User: A phenylalanine sits on a strand of this target, in a site ringed with lysines. The target is a bacterial Rrf2 family transcriptional regulator, possibly just one domain of it, and the binder is an antibody Fv.

Target: MFRLSKQADYAIQLLHRLSSLDKNKALSLRTFSDESNISFLFLQRIARELKQAKMIESKQGVQGGYFLIKKYADISLMDVIKAIDKPVFAPCVIDEKTCKLIHTCTTKAGIERVQKKMIALLKATPIAGLTS

Starting design: VH: DVQLQESGPSLVKPSQTLSLTCSVTGDSVTRNEWSWIRKFPGNRLEYMGYVNRKGKTEYNPSLKSRISITRDTSKNQYYLDLNSVTTEDTATYYCANAYLDYWGQGTLVTVSA VL: DIVLTQSPATLSVTPGNSVSLSCRASQSVDKRLHWYQQKSHESPRLLIKYAYVLESGIPSRFRGRGRGTRFRLSINSVETEDFGMYFCQQDNKFPETFGGGTKLEIK

The two are predicted to dock like this:
Amino acid sequence: MFRLSKQADYAIQLLHRLSSLDKNKALSLRTFSDESNISFLFLQRIARELKQAKMIESKQGVQGGYFLIKKYADISLMDVIKAIDKPVFAPCVIDEKTCKLIHTCTTKAGIERVQKKMIALLKATPIAGLTS
Amino acid sequence: DVQLQESGPSLVKPSQTLSLTCSVTGDSVTRNEWSWIRKFPGNRLEYMGYVNRKGKTEYNPSLKSRISITRDTSKNQYYLDLNSVTTEDTATYYCANAYLDYWGQGTLVTVSA
Amino acid sequence: DIVLTQSPATLSVTPGNSVSLSCRASQSVDKRLHWYQQKSHESPRLLIKYAYVLESGIPSRFRGRGRGTRFRLSINSVETEDFGMYFCQQDNKFPETFGGGTKLEIK
Repeated sequence: MFRLSKQADYAIQLLHRLSSLDKNKALSLRTFSDESNISFLFLQRIARELKQAKMIESKQGVQGGYFLIKKYADISLMDVIKAIDKPVFAPCVIDEKTCKLIHTCTTKAGIERVQKKMIALLKATPIAGLTS
Repeated sequence: DVQLQESGPSLVKPSQTLSLTCSVTGDSVTRNEWSWIRKFPGNRLEYMGYVNRKGKTEYNPSLKSRISITRDTSKNQYYLDLNSVTTEDTATYYCANAYLDYWGQGTLVTVSA
Repeated sequence: DIVLTQSPATLSVTPGNSVSLSCRASQSVDKRLHWYQQKSHESPRLLIKYAYVLESGIPSRFRGRGRGTRFRLSINSVETEDFGMYFCQQDNKFPETFGGGTKLEIK
């Protein structure tokens, strides 16, 4: 069964919440932490990664916080996984045994073809379709 | 792709109400925020107001008593009504999404006796 | 309302040269300053959003910078299709406002 990392799941939840903001508004991570029961420190890390990936930006001041700078409809599942998990083999849950089996000469080309198809699927999957 | 198209009269007499329609395709009028902007002769742009996803409006104070923005979800359209127009309301009128990255092609409205 | 002052009003340039356009806000708009191009008989076209983020499909010769009250749009090696009007716009505080524009014309 395919599973997102905890961090990627929380990132999608944050991006979804930011997509619901009224024009000119920003969301503090404290407010979202209270709404979601996700740790504030965890959200700080997630927000830093999403900002580095140019999906969100910060606003300074009393009404400060975060807001989307990439249209929510244009954010793919692959965009989030890449920003948060920085995978060699997205979107897998990887253990050491599975990686060792993938490197056998007999099956490597076949596994790479499957991996390319999985990446293409994730790129074609907007997160907006998962949260509506 | 989101497409916006203005329609309405090109000539309106002073003191009348200017009424314009924006037809939206490629998005639902209820899932986004939509705005009206006008460009006067001499290239001055003015943001007139918007309607949010909940149907609430906010208007430029310069137009507050004269402007109304409404929408019709069944037709996927939103509208501008500007009351008591004068020749100073002559402009090219644009519909756009609230983030101003999708614009209609604009329609020139002349207010003249 | 936040007043955006653009300068110069007109900028004459020979294609191939670089230019810089200025936009100044009467109060801070943080990074919520956007740049538009409008050619004759066309609708405004978004170039730069949030001071520095290049809109999809816009050539990399366009570059925005600034924060707060002072902003610039740079065009490296101006091409013939770049001539037209340029507007800055803020959406930090309602009502949103536009600058008076800079006309970029061939020298």

How should I read the substitutions?

Reply: The structures and effects all come from prediction rather than measurement, so real binding may differ. Numbering is sequential along each chain. Binder residues are marked heavy-chain or light-chain, and the rest belong to the target.

User: The first step changes heavy-chain Tyr102 to Trp and light-chain Asn92 to Asp. The tyrosine hydrogen-bonds to Lys71, the asparagine to Lys59. Could this boost binding?

Reply: Yes, predicted binding improves, and both substitutions carry forward. The tryptophan lies against Lys71 and the aspartate forms a salt bridge with Lys59. Elsewhere, heavy-chain Tyr99 meets Lys23, and light-chain Asp91 gains a backbone hydrogen bond with Asn24. A broad ring and a negative charge both plausibly suit lysines, but neither earns the credit alone.

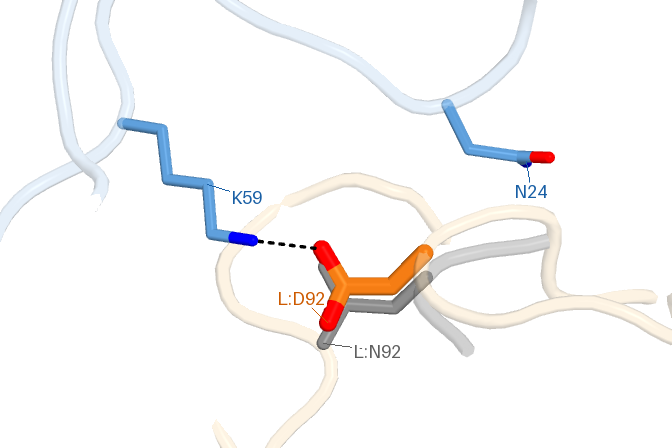
Light-chain Asn92 to Asp near Asn24 and Lys59, with the old side chain gray, the new one orange and target residues blue. These views use one predicted model apiece and draw its polar contacts as dashes; the description keeps to bonds found in a majority of the models.

User: Light-chain Lys31, in CDR-L1, makes a salt bridge with Glu57 and sits near Lys51. Is Lys31 to Pro an improvement?

Reply: Yes, a predicted improvement, and it joins the best design so far. The proline rests against Glu57 and Phe67, and light-chain Tyr52 also settles against Glu57. Nonpolar contact and relief from repulsion by Lys51 probably outweigh the lost salt bridge.

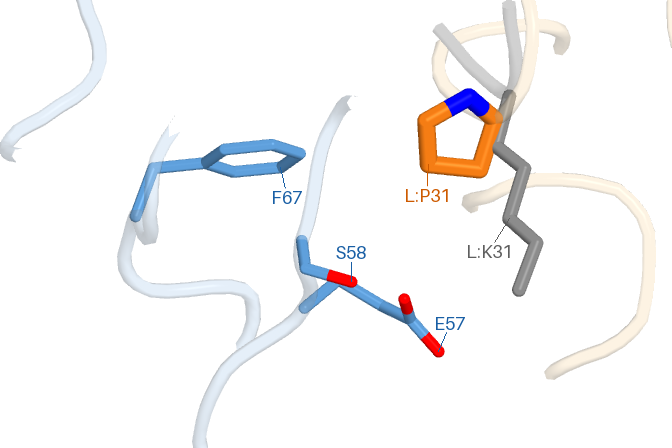
Light-chain Lys31 to Pro beside Glu57, Ser58 and Phe67.

User: Light-chain Arg32 touches Asn24 and Phe67 and hydrogen-bonds to the Lys25 backbone, while light-chain Asp92 pairs with Lys59. Real talk, is Arg32 to Leu with Asp92 to Glu bad news?

Reply: Yes, predicted binding suffers badly, so both are dropped. The model cannot place this variant reliably, leaving no new contacts to read. Leucine's side chain cannot make the arginine's hydrogen bond, which may matter, but the glutamate could share the blame.

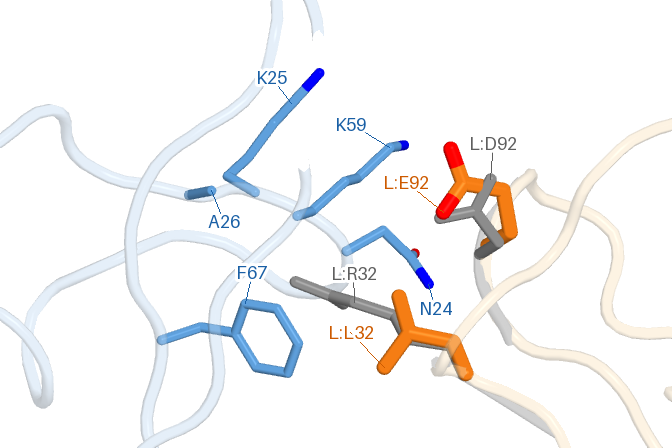
Light-chain Arg32 to Leu and Asp92 to Glu, overlaid on the earlier design's pose near Asn24, Lys25, Lys59 and Phe67.

User: Would light-chain Arg32 to Ser alone, replacing that same contact with Asn24, Lys25 and Phe67, be a step backward?

Reply: Yes, modelled binding worsens sharply, and the arginine stays. Serine only grazes Phe67, and the hydrogen bond between light-chain Asp91 and Asn24 disappears too. Serine is probably too short to span the target's loop and strand.

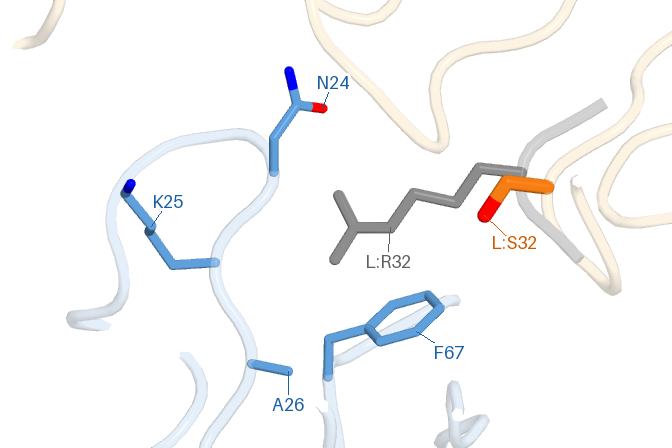
Light-chain Arg32 to Ser near Asn24, Lys25, Ala26 and Phe67.

User: Light-chain Asp30 just brushes Lys59, and light-chain Phe94 just brushes Asn24. Does Asp30 to Lys with Phe94 to Met weaken the interaction?

Reply: Yes, it is predicted to, and neither is kept. The new residues make no lasting target contact, light-chain Asp91 loses its bond to Asn24, and heavy-chain Glu33 sits near the like-charged Asp22. Adding positive charge near Lys59 may hurt, though such faint contacts explain little.

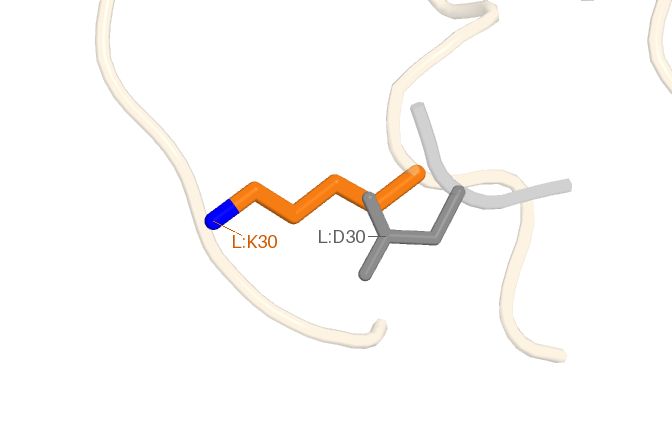
Light-chain Asp30 to Lys, with no target residue close enough to draw.

User: In CDR-L3, light-chain Asp91 has that backbone hydrogen bond with Asn24, and light-chain Glu96 has a salt bridge with Lys23. Could Asp91 to Gly with Glu96 to Asp boost binding?

Reply: Yes, it likely does, and this becomes the best design so far. Glycine only skims Lys23 and Asn24, while the shorter acid keeps the salt bridge. Light-chain Arg32 gains a hydrogen bond to the Asn24 backbone, despite now lying near the positive Lys59, and heavy-chain Asp101 fits against Lys71. The smaller side chains may together let the target's loop settle better.

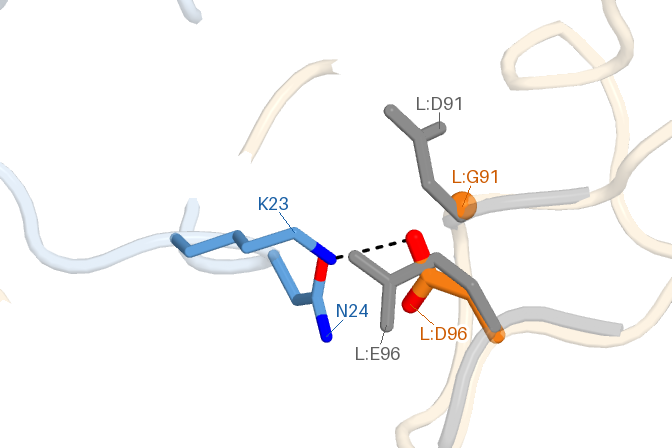
Light-chain Glu96 to Asp and Asp91 to Gly beside Lys23 and Asn24.

User: Light-chain Gly91 skims that loop, and light-chain Asp92 lies against Lys59 in a salt bridge. Does Gly91 to Asn with Asp92 to Gln represent an improvement?

Reply: No, a predicted regression, so both are discarded. The asparagine restores a backbone hydrogen bond with Asn24, and the glutamine still touches Lys59 but cannot pair with its charge. The lost salt bridge or the added bulk could be responsible.

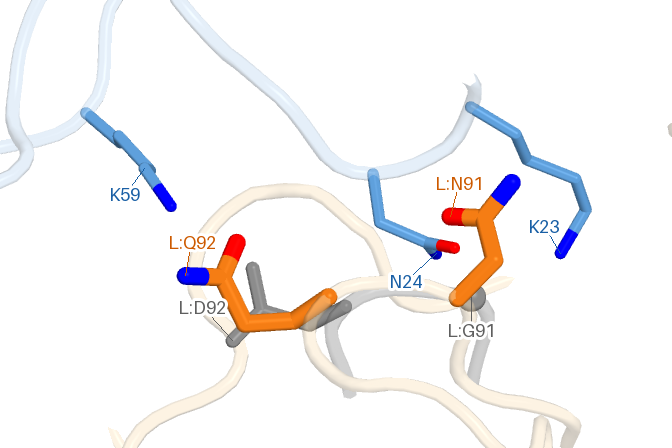
Light-chain Asp92 to Gln and Gly91 to Asn near Lys23, Asn24 and Lys59.

User: Light-chain Tyr50, in CDR-L2, covers Phe67 and Ile69. Is Tyr50 to Arg bad news?

Reply: Yes, computed binding suffers, and the tyrosine stays. Arginine reaches Ile69 but not Phe67. Heavy-chain Asp101 loses Lys71, and light-chain Tyr52 loses its hydrogen bond to Glu57. New contacts, including a salt bridge from heavy-chain Lys56 to Asp22, do not compensate. This hydrophobic patch seems to prefer an aromatic ring.

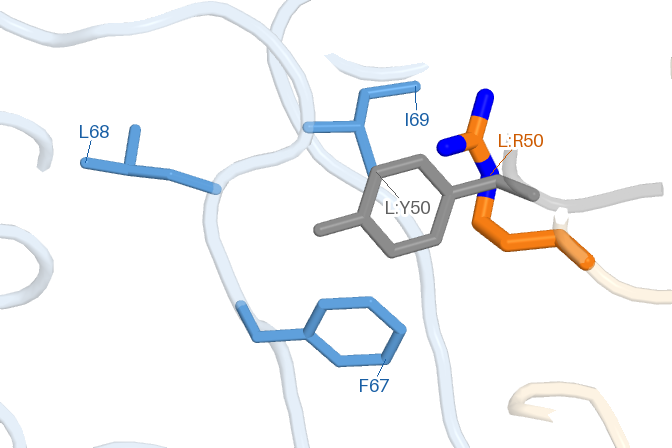
Light-chain Tyr50 to Arg beside Phe67, Leu68 and Ile69.

User: Heavy-chain Asn52 hardly reaches Asp22, while light-chain Arg32 touches Phe67 and bonds to the Asn24 and Lys25 backbone. Would heavy-chain Asn52 to Arg with light-chain Arg32 to Leu be a step backward?

Reply: Yes, a long way back in the predictions, and neither is adopted. No trustworthy binding arrangement emerges. Both variants with this leucine behave alike, which casts suspicion on it, although each carries another substitution.

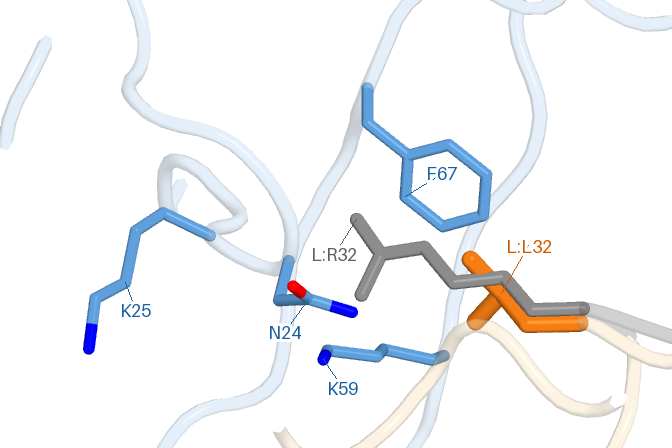
Light-chain Arg32 to Leu near Asn24, Lys25, Lys59 and Phe67.

User: Heavy-chain Asp101, in CDR-H3, nestles against Lys71 in a salt bridge, and light-chain Lys49, in the framework, grazes Ile69. Does Asp101 to Glu with Lys49 to Ile weaken the interaction?

Reply: Yes, the modelled interaction weakens greatly, so both are rejected. Glutamate keeps the salt bridge without the snug fit, isoleucine still only grazes Ile69, and heavy-chain Glu33 lies near Asp22. These modest changes do not explain so large a drop.

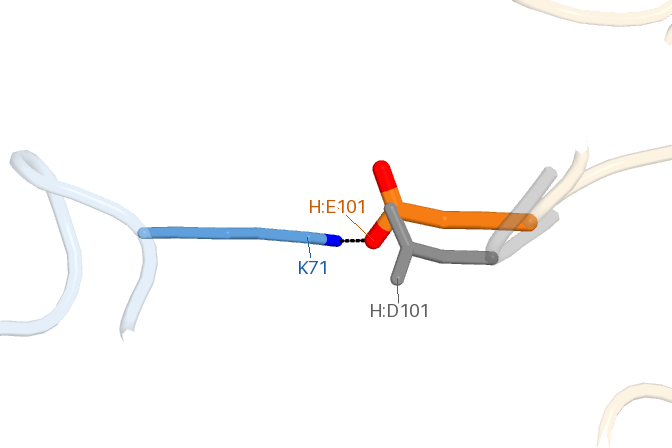
Heavy-chain Asp101 to Glu beside Lys71.

User: Could light-chain Tyr50 to Asp, replacing the ring over Phe67 and Ile69, boost binding?

Reply: No, it likely reduces binding severely, and it is dropped. The model finds no dependable placement. A short, charged side chain presumably cannot cover those hydrophobic residues, however many lysines surround them.

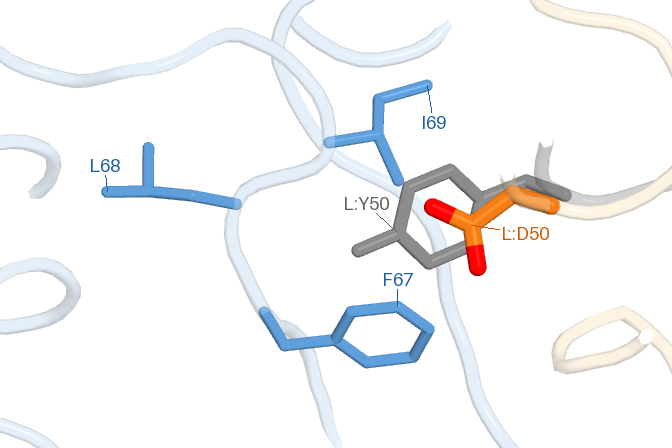
Light-chain Tyr50 to Asp near Phe67, Leu68 and Ile69.

User: Heavy-chain Asp101 pairs with Lys71, and light-chain Asp96 with Lys23. Is Asp101 to Asn with Asp96 to Glu an improvement?

Reply: No, a computed regression, and both aspartates remain. The asparagine has no steady hold on the target, while the glutamate keeps the Lys23 salt bridge. Light-chain Asp92 also fits less closely against Lys59. Losing the charge opposite Lys71 is a plausible cause, but the longer acid may contribute.

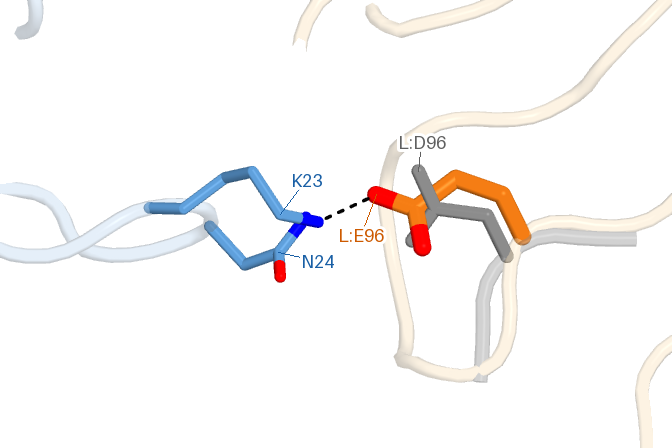
Light-chain Asp96 to Glu beside Lys23 and Asn24.

User: Light-chain Pro31 rests against Glu57 and Phe67, and light-chain Asp96 pairs with Lys23. Real talk, is Pro31 to Thr with Asp96 to Gly bad news?

Reply: Yes, predicted binding suffers heavily, and neither is kept. The complex is too uncertain to show new contacts. Removing both the proline ring and the acid facing Lys23 may loosen separate anchors, and their shares cannot be told apart.

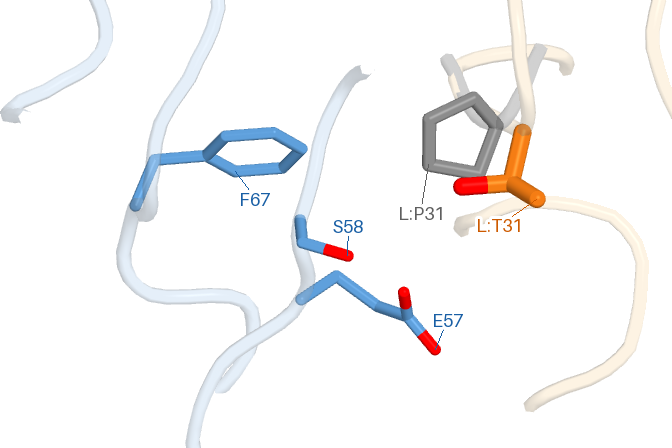
Light-chain Pro31 to Thr, overlaid on the earlier design's pose near Glu57, Ser58 and Phe67.

User: Heavy-chain Asp101 holds Lys71, and light-chain Tyr50 covers Phe67 and Ile69. Would Asp101 to Pro with Tyr50 to Gly be a step backward?

Reply: Yes, expected binding is far worse, so both are set aside. Proline makes no consistent target contact, and glycine scarcely meets Ile69. Heavy-chain Ala98 and Tyr99 leave Lys23, with the latter moving to Leu68. Losing both the charge pair and the aromatic cover probably shifts the interface.

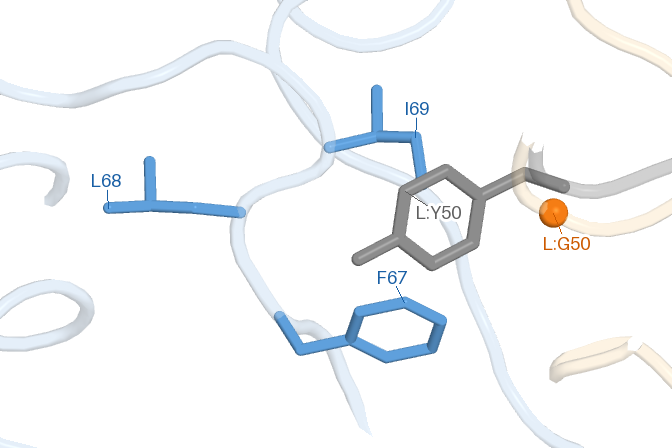
Light-chain Tyr50 to Gly beside Phe67, Leu68 and Ile69.

User: Light-chain Arg32 bonds to the Asn24 and Lys25 backbone and touches Phe67, with Lys59 nearby. Does Arg32 to Thr weaken the interaction?

Reply: Yes, the predicted interaction weakens, and the arginine is retained. Threonine makes only glancing contact with Phe67, and light-chain Asp92 loosens against Lys59. As with serine, the lost reach and hydrogen bonding probably outweigh any relief from repulsion by Lys59.

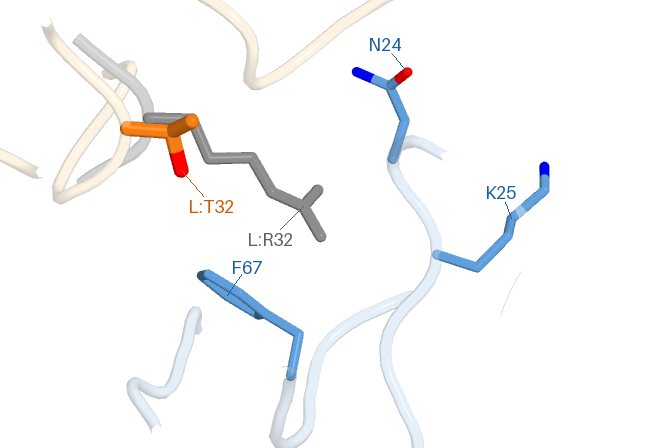
Light-chain Arg32 to Thr near Asn24, Lys25 and Phe67.

User: Which design comes out best overall?

Reply: The one from the sixth step, combining heavy-chain Tyr102 to Trp with light-chain Lys31 to Pro, Asp91 to Gly, Asn92 to Asp and Glu96 to Asp. It is predicted to bind far better than the start, with moderate confidence in the interface.

Final design: VH: DVQLQESGPSLVKPSQTLSLTCSVTGDSVTRNEWSWIRKFPGNRLEYMGYVNRKGKTEYNPSLKSRISITRDTSKNQYYLDLNSVTTEDTATYYCANAYLDWWGQGTLVTVSA VL: DIVLTQSPATLSVTPGNSVSLSCRASQSVDPRLHWYQQKSHESPRLLIKYAYVLESGIPSRFRGRGRGTRFRLSINSVETEDFGMYFCQQGDKFPDTFGGGTKLEIK

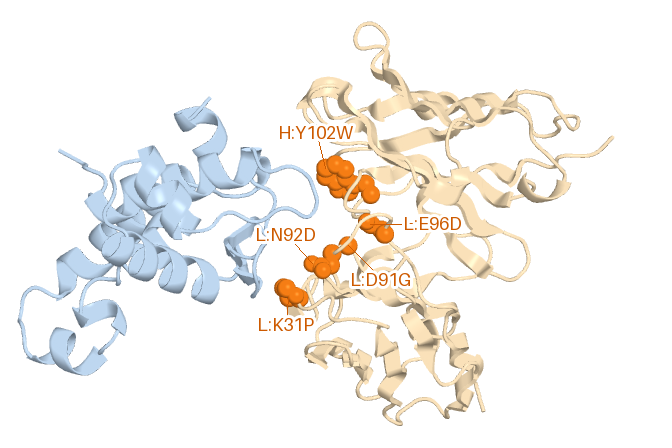
The whole final complex, with the target pale blue, the binder pale orange and side chains that differ from the start as orange spheres.

User: What does this target want from a binder?

Reply: The predictions favor nonpolar cover over Phe67 and Ile69, with acids facing the surrounding lysines. That means an aromatic ring at light-chain 50, a compact proline at light-chain 31 against Phe67 and Glu57, and a long hydrogen-bond donor, arginine, at light-chain 32 to reach the Asn24 and Lys25 backbone. Light-chain Tyr52 adds a hydrogen bond to Glu57.

Aspartates are favored at light-chain 92 for Lys59, light-chain 96 for Lys23 and heavy-chain 101 for Lys71. Heavy-chain Trp102 lies along Lys71, and light-chain Gly91 may leave room for the target's loop. Those five positions change only in paired substitutions, so their individual preferences are less certain.

The predictions argue against shortening light-chain Arg32, putting a charge in place of light-chain Tyr50, neutralizing the aspartates, or assuming that glutamate can stand in for them.